Student: Which surface does this nanobody cover on its target, a bacterial zinc finger DksA/TraR C4-type domain-containing protein?

Target: MDAAKIRQCEEKLLRRKDQIRAVLARIEKETRELTEERALDWLDQARDVSEVRLRDHLSEGYLDELEHIQMAFRRILAGGYGFCTACHEPIEARRLELFPATEFCSGCQATREALARAR

Starting nanobody: QVQLQESGGGLVQAGGSLRLSCAASGSTSSIIAMGWYRQAPGKEREFVAGILRSGFALYADSVKGRFTISRDNAKNTVYLQMNSLKPEDTAVYYCAVKVGGGFTPPFYSPDAYGYWGQGTQVTVSS

In silico complex, binder last:
Amino acid sequence: MDAAKIRQCEEKLLRRKDQIRAVLARIEKETRELTEERALDWLDQARDVSEVRLRDHLSEGYLDELEHIQMAFRRILAGGYGFCTACHEPIEARRLELFPATEFCSGCQATREALARAR
Amino acid sequence: QVQLQESGGGLVQAGGSLRLSCAASGSTSSIIAMGWYRQAPGKEREFVAGILRSGFALYADSVKGRFTISRDNAKNTVYLQMNSLKPEDTAVYYCAVKVGGGFTPPFYSPDAYGYWGQGTQVTVSS
Repeated sequence: MDAAKIRQCEEKLLRRKDQIRAVLARIEKETRELTEERALDWLDQARDVSEVRLRDHLSEGYLDELEHIQMAFRRILAGGYGFCTACHEPIEARRLELFPATEFCSGCQATREALARAR
Repeated sequence: QVQLQESGGGLVQAGGSLRLSCAASGSTSSIIAMGWYRQAPGKEREFVAGILRSGFALYADSVKGRFTISRDNAKNTVYLQMNSLKPEDTAVYYCAVKVGGGFTPPFYSPDAYGYWGQGTQVTVSS
């Protein structure tokens, strides 16, 4: 990959990282407000606990994506960005445009998902 | 072609600080990453810190919390602020830049960088 395309991918990763950080900050603020505003009604307390559990699941997905973004930055810095870590072939250009943090080409990604389902 | 000029090395007491600088010139638009490696006598050159144009930085575990890498993109200059220095930090420190094109060897390999400085000696006395 040439330097200009690597810079474009780096910019996309940074924008997505900033978006995720903003979402996580909003989720954290709303969760704190739910747990600090204790409901006096038993039904309201049950609803608030369910809402906190849903927000915790959303945060887990965003935190996982942040980890993948950081690993993508590591590959840009140290090398190997734009190559599938499983088969070592170039990742499809359109796939990198859509998912700049991807580690796998479309074929290897599908294989890994199929193996995970069969377990 | 990229030329690298390092400065800032020297002798310092344990617990002290030094700041290294490395200015890049020439075909600088091809630079993807800038960083520092070090080599102690009888040892292999090892990664110390690296930084992208975006500001994303990585550090070797042995220097985390003590060293800070920074970059001035307009000057194509990278800095390494080294605090709380230890005798184990004694080494020749090399500025390195990664340029576009080609596939690089495994993570943190010296072969991953396209151009190297001549090195600057850092000596930390106990």

Tutor: It covers parts of two helices and an adjoining loop. On the target, Ile6, Phe73, Ile76, Leu77, Ala78 and Phe83 offer nonpolar surface, bordered by charged Arg7, Glu10 and Arg74. Numbering is sequential along each chain, without an antibody scheme. All structures and binding outcomes here are computed, not measured. Each trial makes substitutions in the binder and is compared with the reference, the best design so far.

Student: What does I32P do in CDR1?

Tutor: It is predicted to impair binding severely. The binder's Ile32 rests against the target's Ile6, whereas the proline variant has no reliable pose. Proline restricts the backbone and removes an amide hydrogen, so it may distort the loop as well as give up that nonpolar contact.

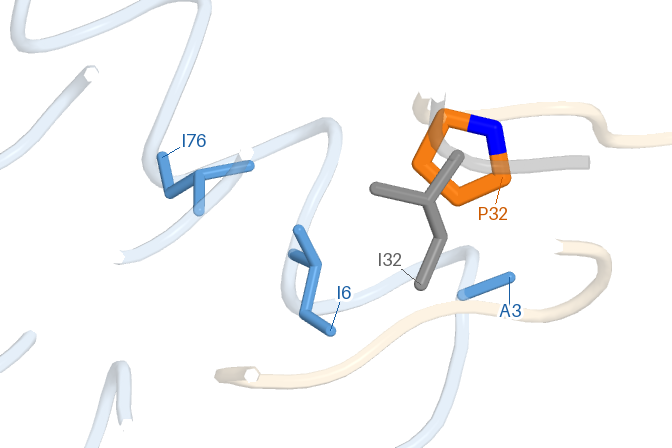
I32P laid onto the reference pose near target Ala3, Ile6 and Ile76, with the old side chain gray, the new one orange and target residues blue. In every panel, a dashed line is a polar contact in that particular model; the text follows the consensus of the predictions, so the two can differ.

Student: What about L52Y/G101L, in CDR2 and CDR3?

Tutor: The modelled interface deteriorates sharply. The binder's Leu52 nestles among the target's Glu10, Phe73, Ile76 and Leu77, while Gly101 only grazes the target's Met1. Both substitutions add bulk, and the variant cannot be placed with confidence. This trial alone cannot separate their effects.

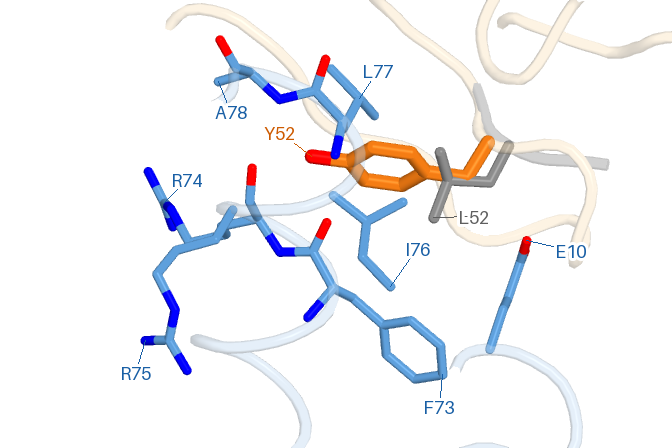
L52Y laid onto the reference pose near target Glu10, Phe73, Ile76 and Leu77.

Student: And L52Y by itself?

Tutor: That variant is far less likely to bind, by the model, and again lacks a dependable pose. Tyrosine is therefore sufficient for a large loss, probably because its ring is too big for the space leucine fills. The effect of G101L remains unknown.

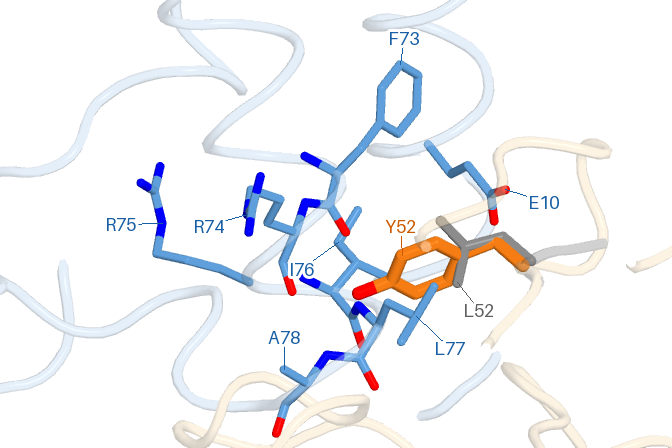
L52Y alone, overlaid on the reference pose beside target Glu10, Phe73, Ile76 and Leu77.

Student: How does L58S/Y108F fare?

Tutor: Predicted binding is essentially unchanged, so the starting design remains the reference. In CDR2, Leu58 lies against the target's Arg74 and Leu77; serine instead hydrogen-bonds to Arg74. In CDR3, Phe108 meets the target's Leu77 and Ala78, where tyrosine has no consistent contact, but the binder's Lys98 loses its packing against Leu77. Gains and losses may cancel.

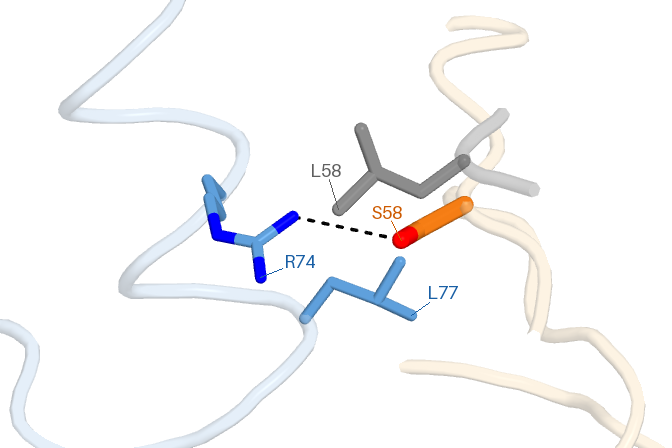
L58S with target Arg74 and Leu77.

Student: What happens with F56I in CDR2?

Tutor: It is predicted to weaken binding. The binder's Phe56 spreads across the target's Phe73, Arg74 and Leu77, and with isoleucine the pose becomes uncertain. Being hydrophobic is apparently not enough: a shorter, branched side chain may not cover what the flat ring does.

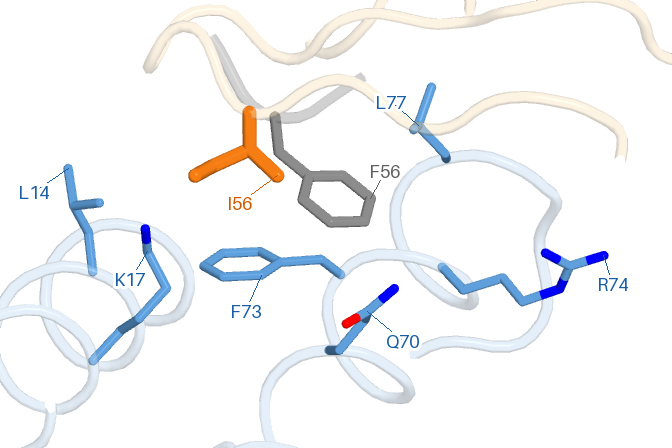
F56I among target Phe73, Arg74 and Leu77.

Student: And F56D at the same position?

Tutor: Here the modelled interface deteriorates greatly, and no trustworthy pose emerges. Although the target's Arg74 is nearby, aspartate is short. It plausibly surrenders the ring's packing while holding a charge close to nonpolar Phe73 and Leu77.

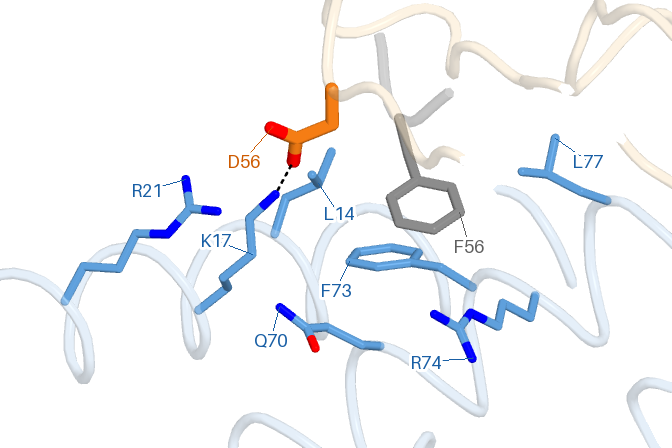
F56D with target Lys17, Phe73, Arg74 and Leu77.

Student: What does F107Y do in CDR3?

Tutor: It is predicted to improve binding and becomes the reference. Either ring sits against the target's Ala78, the added hydroxyl shows no hydrogen bond to the target, and the binder's Lys98 stops packing against Leu77. These contacts do not explain the gain.

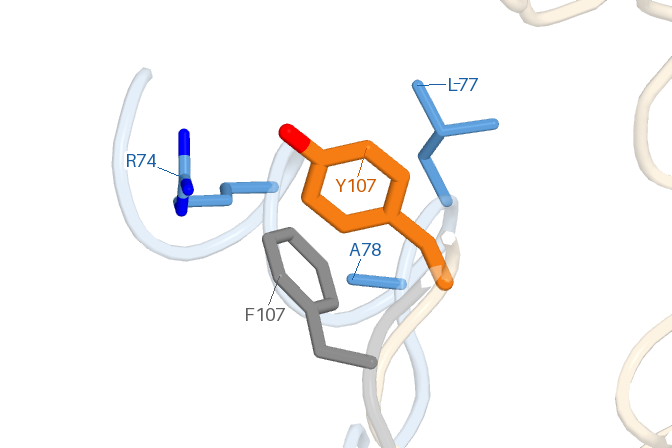
F107Y near target Arg74, Leu77 and Ala78, with the old binder laid onto the new pose.

Student: How about L58D on that background?

Tutor: The modelled interface improves, so Asp58 joins Tyr107 in the reference. Leucine's packing against the target's Arg74 and Leu77 gives way to a salt bridge with Arg74. Meanwhile, the binder's Tyr108 settles against Leu77 and Ala78 and forms a backbone-to-backbone hydrogen bond with Ala78. Charge pairing is a likely benefit, and the closer fit of CDR3 may contribute too.

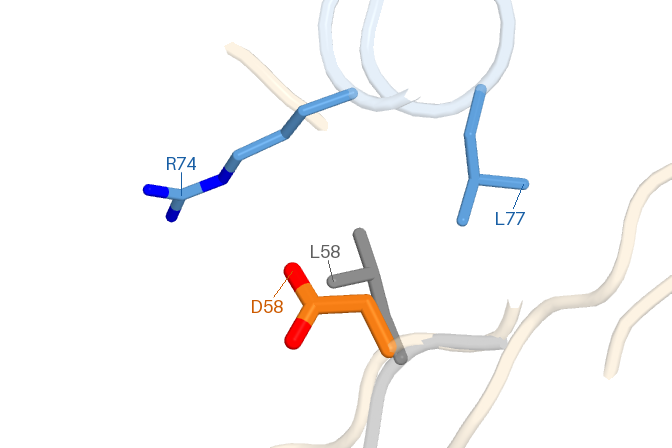
L58D beside target Arg74 and Leu77.

Student: What follows from G50V in CDR2?

Tutor: Binding is predicted to weaken drastically. The binder's Gly50 only brushes the target's Leu77, which might suggest a gap to fill, yet the valine variant has no convincing pose. Glycine may be leaving room that Leu77 or neighbouring binder residues need.

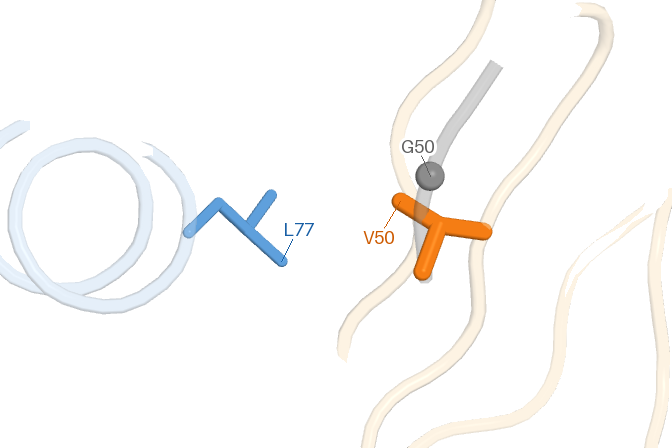
G50V next to target Leu77.

Student: What about F56E/Y107D?

Tutor: The variant is about as likely to bind, by the model, and is not carried forward. Glu56 keeps contact with the target's Phe73 and forms a salt bridge with Lys17, but gives up Arg74 and Leu77. Asp107 hardly reaches the target's Ala78, whereas tyrosine lies against Ala78 and Gly79. The binder also gains hydrogen bonds, from Thr104's backbone to that of the target's Gly80 and from Tyr113 to Leu77's backbone.

Glutamate's extra length may permit a charge pairing that aspartate misses at position 56, but the second substitution and different reference cloud that comparison.

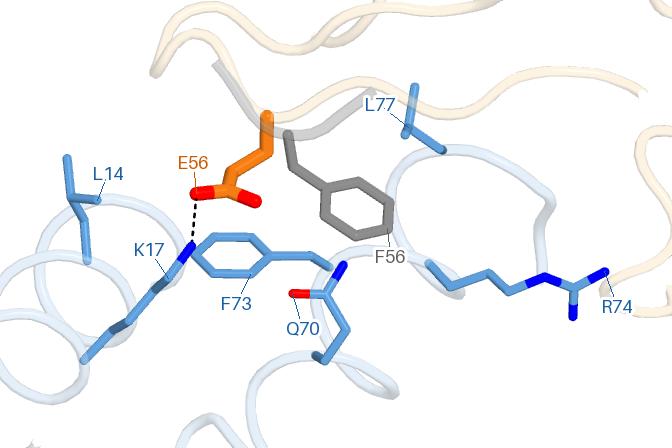
F56E with target Lys17, Phe73, Arg74 and Leu77.

Student: How does S30Y/G50S turn out?

Tutor: It is predicted to impair binding heavily. In CDR1, Ser30 skims the target's Ala3 and Arg7, and tyrosine skims only Ala3. Ser50, like glycine, scarcely meets Leu77. The clearer changes are in CDR3: Tyr107 leaves the target's Gly79, and Tyr108 loses its packing against Leu77 and its backbone bond to Ala78. Crowding at position 50 would fit the valine result, although S30Y could also be responsible.

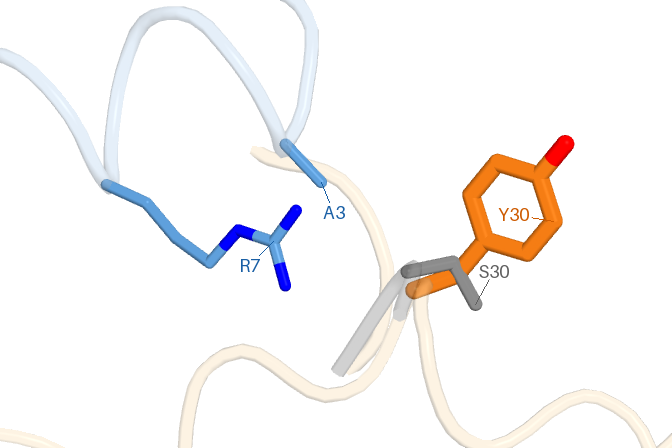
S30Y near target Ala3 and Arg7.

Student: And F103Y/Y107N, both in CDR3?

Tutor: The pair is predicted to strengthen binding and is carried forward alongside Asp58. Tyr103 lies against the target's Gly80 and Phe83, just as phenylalanine does. Asn107 trades ring packing against Ala78 and Gly79 for a backbone-to-backbone hydrogen bond with Ala78, and the binder's Thr104 gains one with Gly80. The loop may now follow the target's backbone more closely, but neither substitution can be credited alone.

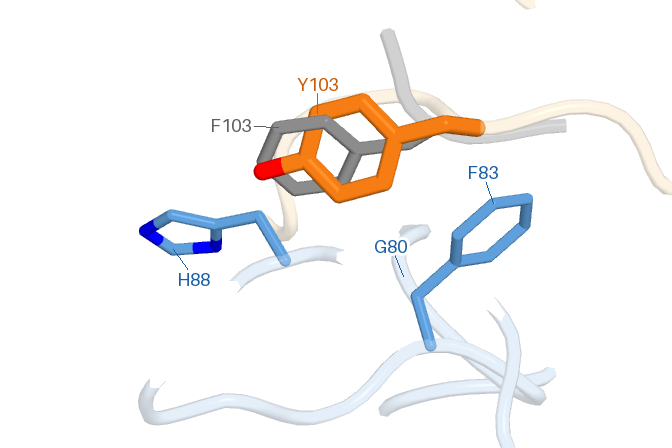
F103Y with target Gly80, Phe83 and His88.

Student: What does A33L/L52H do?

Tutor: The modelled interface deteriorates severely, with no reliable pose. In the reference, Ala33 in CDR1 lightly touches the target's Leu77, and Leu52 fits among Glu10, Phe73, Ile76 and Leu77. Leucine at 33 could crowd this area, and histidine brings a polar ring to a largely nonpolar site. Either or both could be the cause.

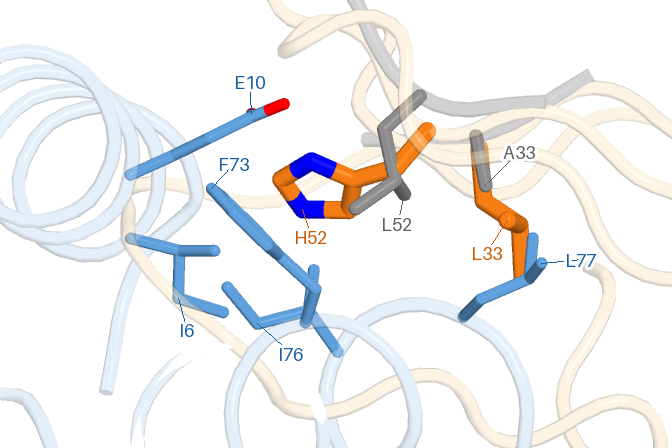
A33L/L52H laid onto the reference pose near target Glu10, Phe73, Ile76 and Leu77.

Student: What about F56S?

Tutor: It makes the nanobody less likely to bind, by the model. Serine still touches the target's Phe73 but loses the ring's contacts with Arg74 and Leu77. It gains no salt bridge in return, so reduced coverage is a reasonable explanation.

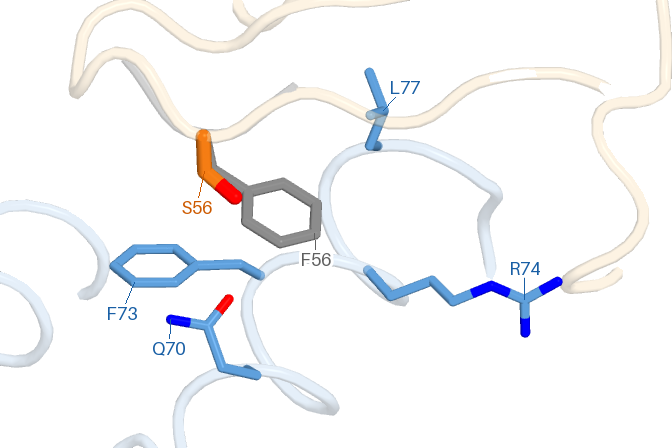
F56S with target Phe73, Arg74 and Leu77.

Student: How does L52Y behave in the current reference?

Tutor: It is again predicted to weaken binding greatly. Leucine's fit against the target's Glu10, Phe73, Ile76 and Leu77 is replaced by an uncertain pose. The substitutions adopted elsewhere apparently make no room for tyrosine here.

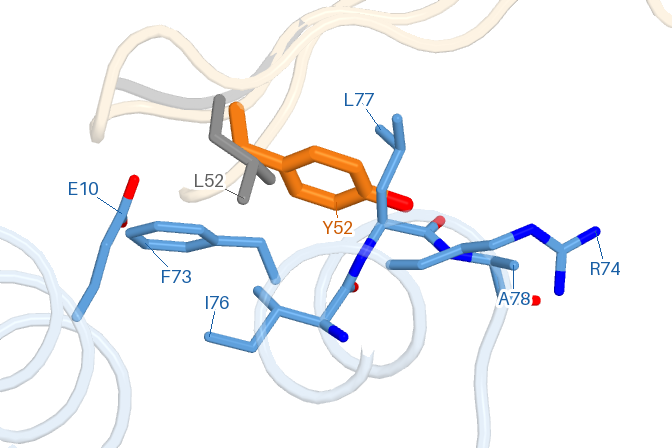
L52Y laid onto the current reference pose beside target Glu10, Phe73, Ile76 and Leu77.

Student: And F56Q/D58E?

Tutor: Together they are predicted to impair binding. Gln56 hydrogen-bonds to the target's Lys17 and stays against Phe73, but leaves Arg74 and Leu77. Glu58 preserves the salt bridge to Arg74 and adds packing against Arg74 and Leu77. Elsewhere, the binder's Gly101 gains a backbone bond with the target's Met1, while Ser54 loses contact with Leu14. Neutral glutamine may compensate poorly for the missing ring, though D58E is not tested separately.

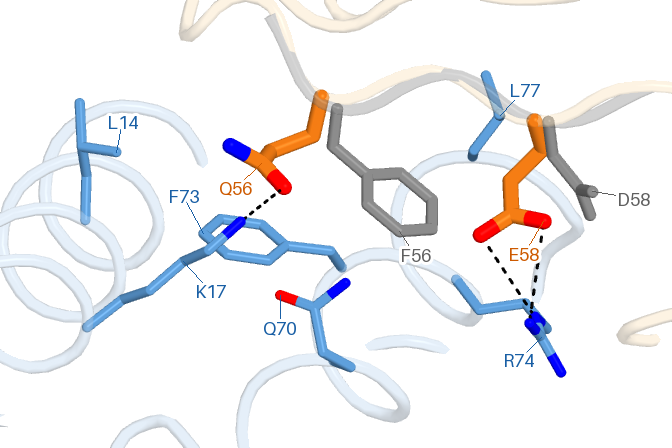
F56Q/D58E among target Lys17, Phe73, Arg74 and Leu77.

Student: Which design comes out best overall?

Tutor: The one carrying L58D/F103Y/F107N relative to the start, with position 107 passing through tyrosine. It is predicted to bind far better than the starting nanobody, and its interface is modelled with confidence.

Final nanobody: QVQLQESGGGLVQAGGSLRLSCAASGSTSSIIAMGWYRQAPGKEREFVAGILRSGFADYADSVKGRFTISRDNAKNTVYLQMNSLKPEDTAVYYCAVKVGGGYTPPNYSPDAYGYWGQGTQVTVSS

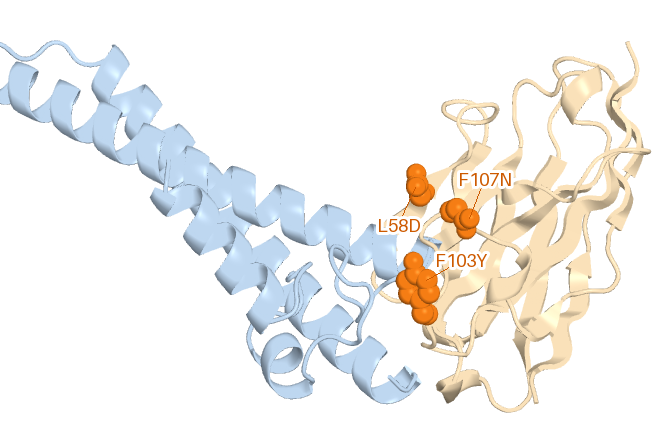
The whole final complex, with the target pale blue, the binder pale orange and side chains that differ from the start as orange spheres.

Student: So what does this target want from a binder?

Tutor: The predictions favor close-fitting nonpolar side chains around the target's Phe73, Ile76 and Leu77: leucine at binder position 52 and phenylalanine at 56. Glutamate at 56 holds level only in a trial that also carries Y107D. Ile32 covers the target's Ala3 and Ile6.

At the edges, they favor matched polar groups, especially Asp58 opposite the target's Arg74. The binder's Ser54 hydrogen-bonds to Glu10 and Ser29's backbone to Arg7, though neither position is varied. In CDR3, the favored arrangement has aromatic side chains at 103 and 108, against the target's Phe83 and Leu77 respectively, with backbone bonds from Asn107 and Tyr108 to Ala78 and from Thr104 to Gly80. Position 107 need not be aromatic.

The predictions argue against proline at 32, tyrosine at 52, and isoleucine, serine or aspartate at 56, and they favor keeping glycine at 50. Histidine at 52, leucine at 33 and tyrosine at 30 are suspect, but each appears only alongside another substitution.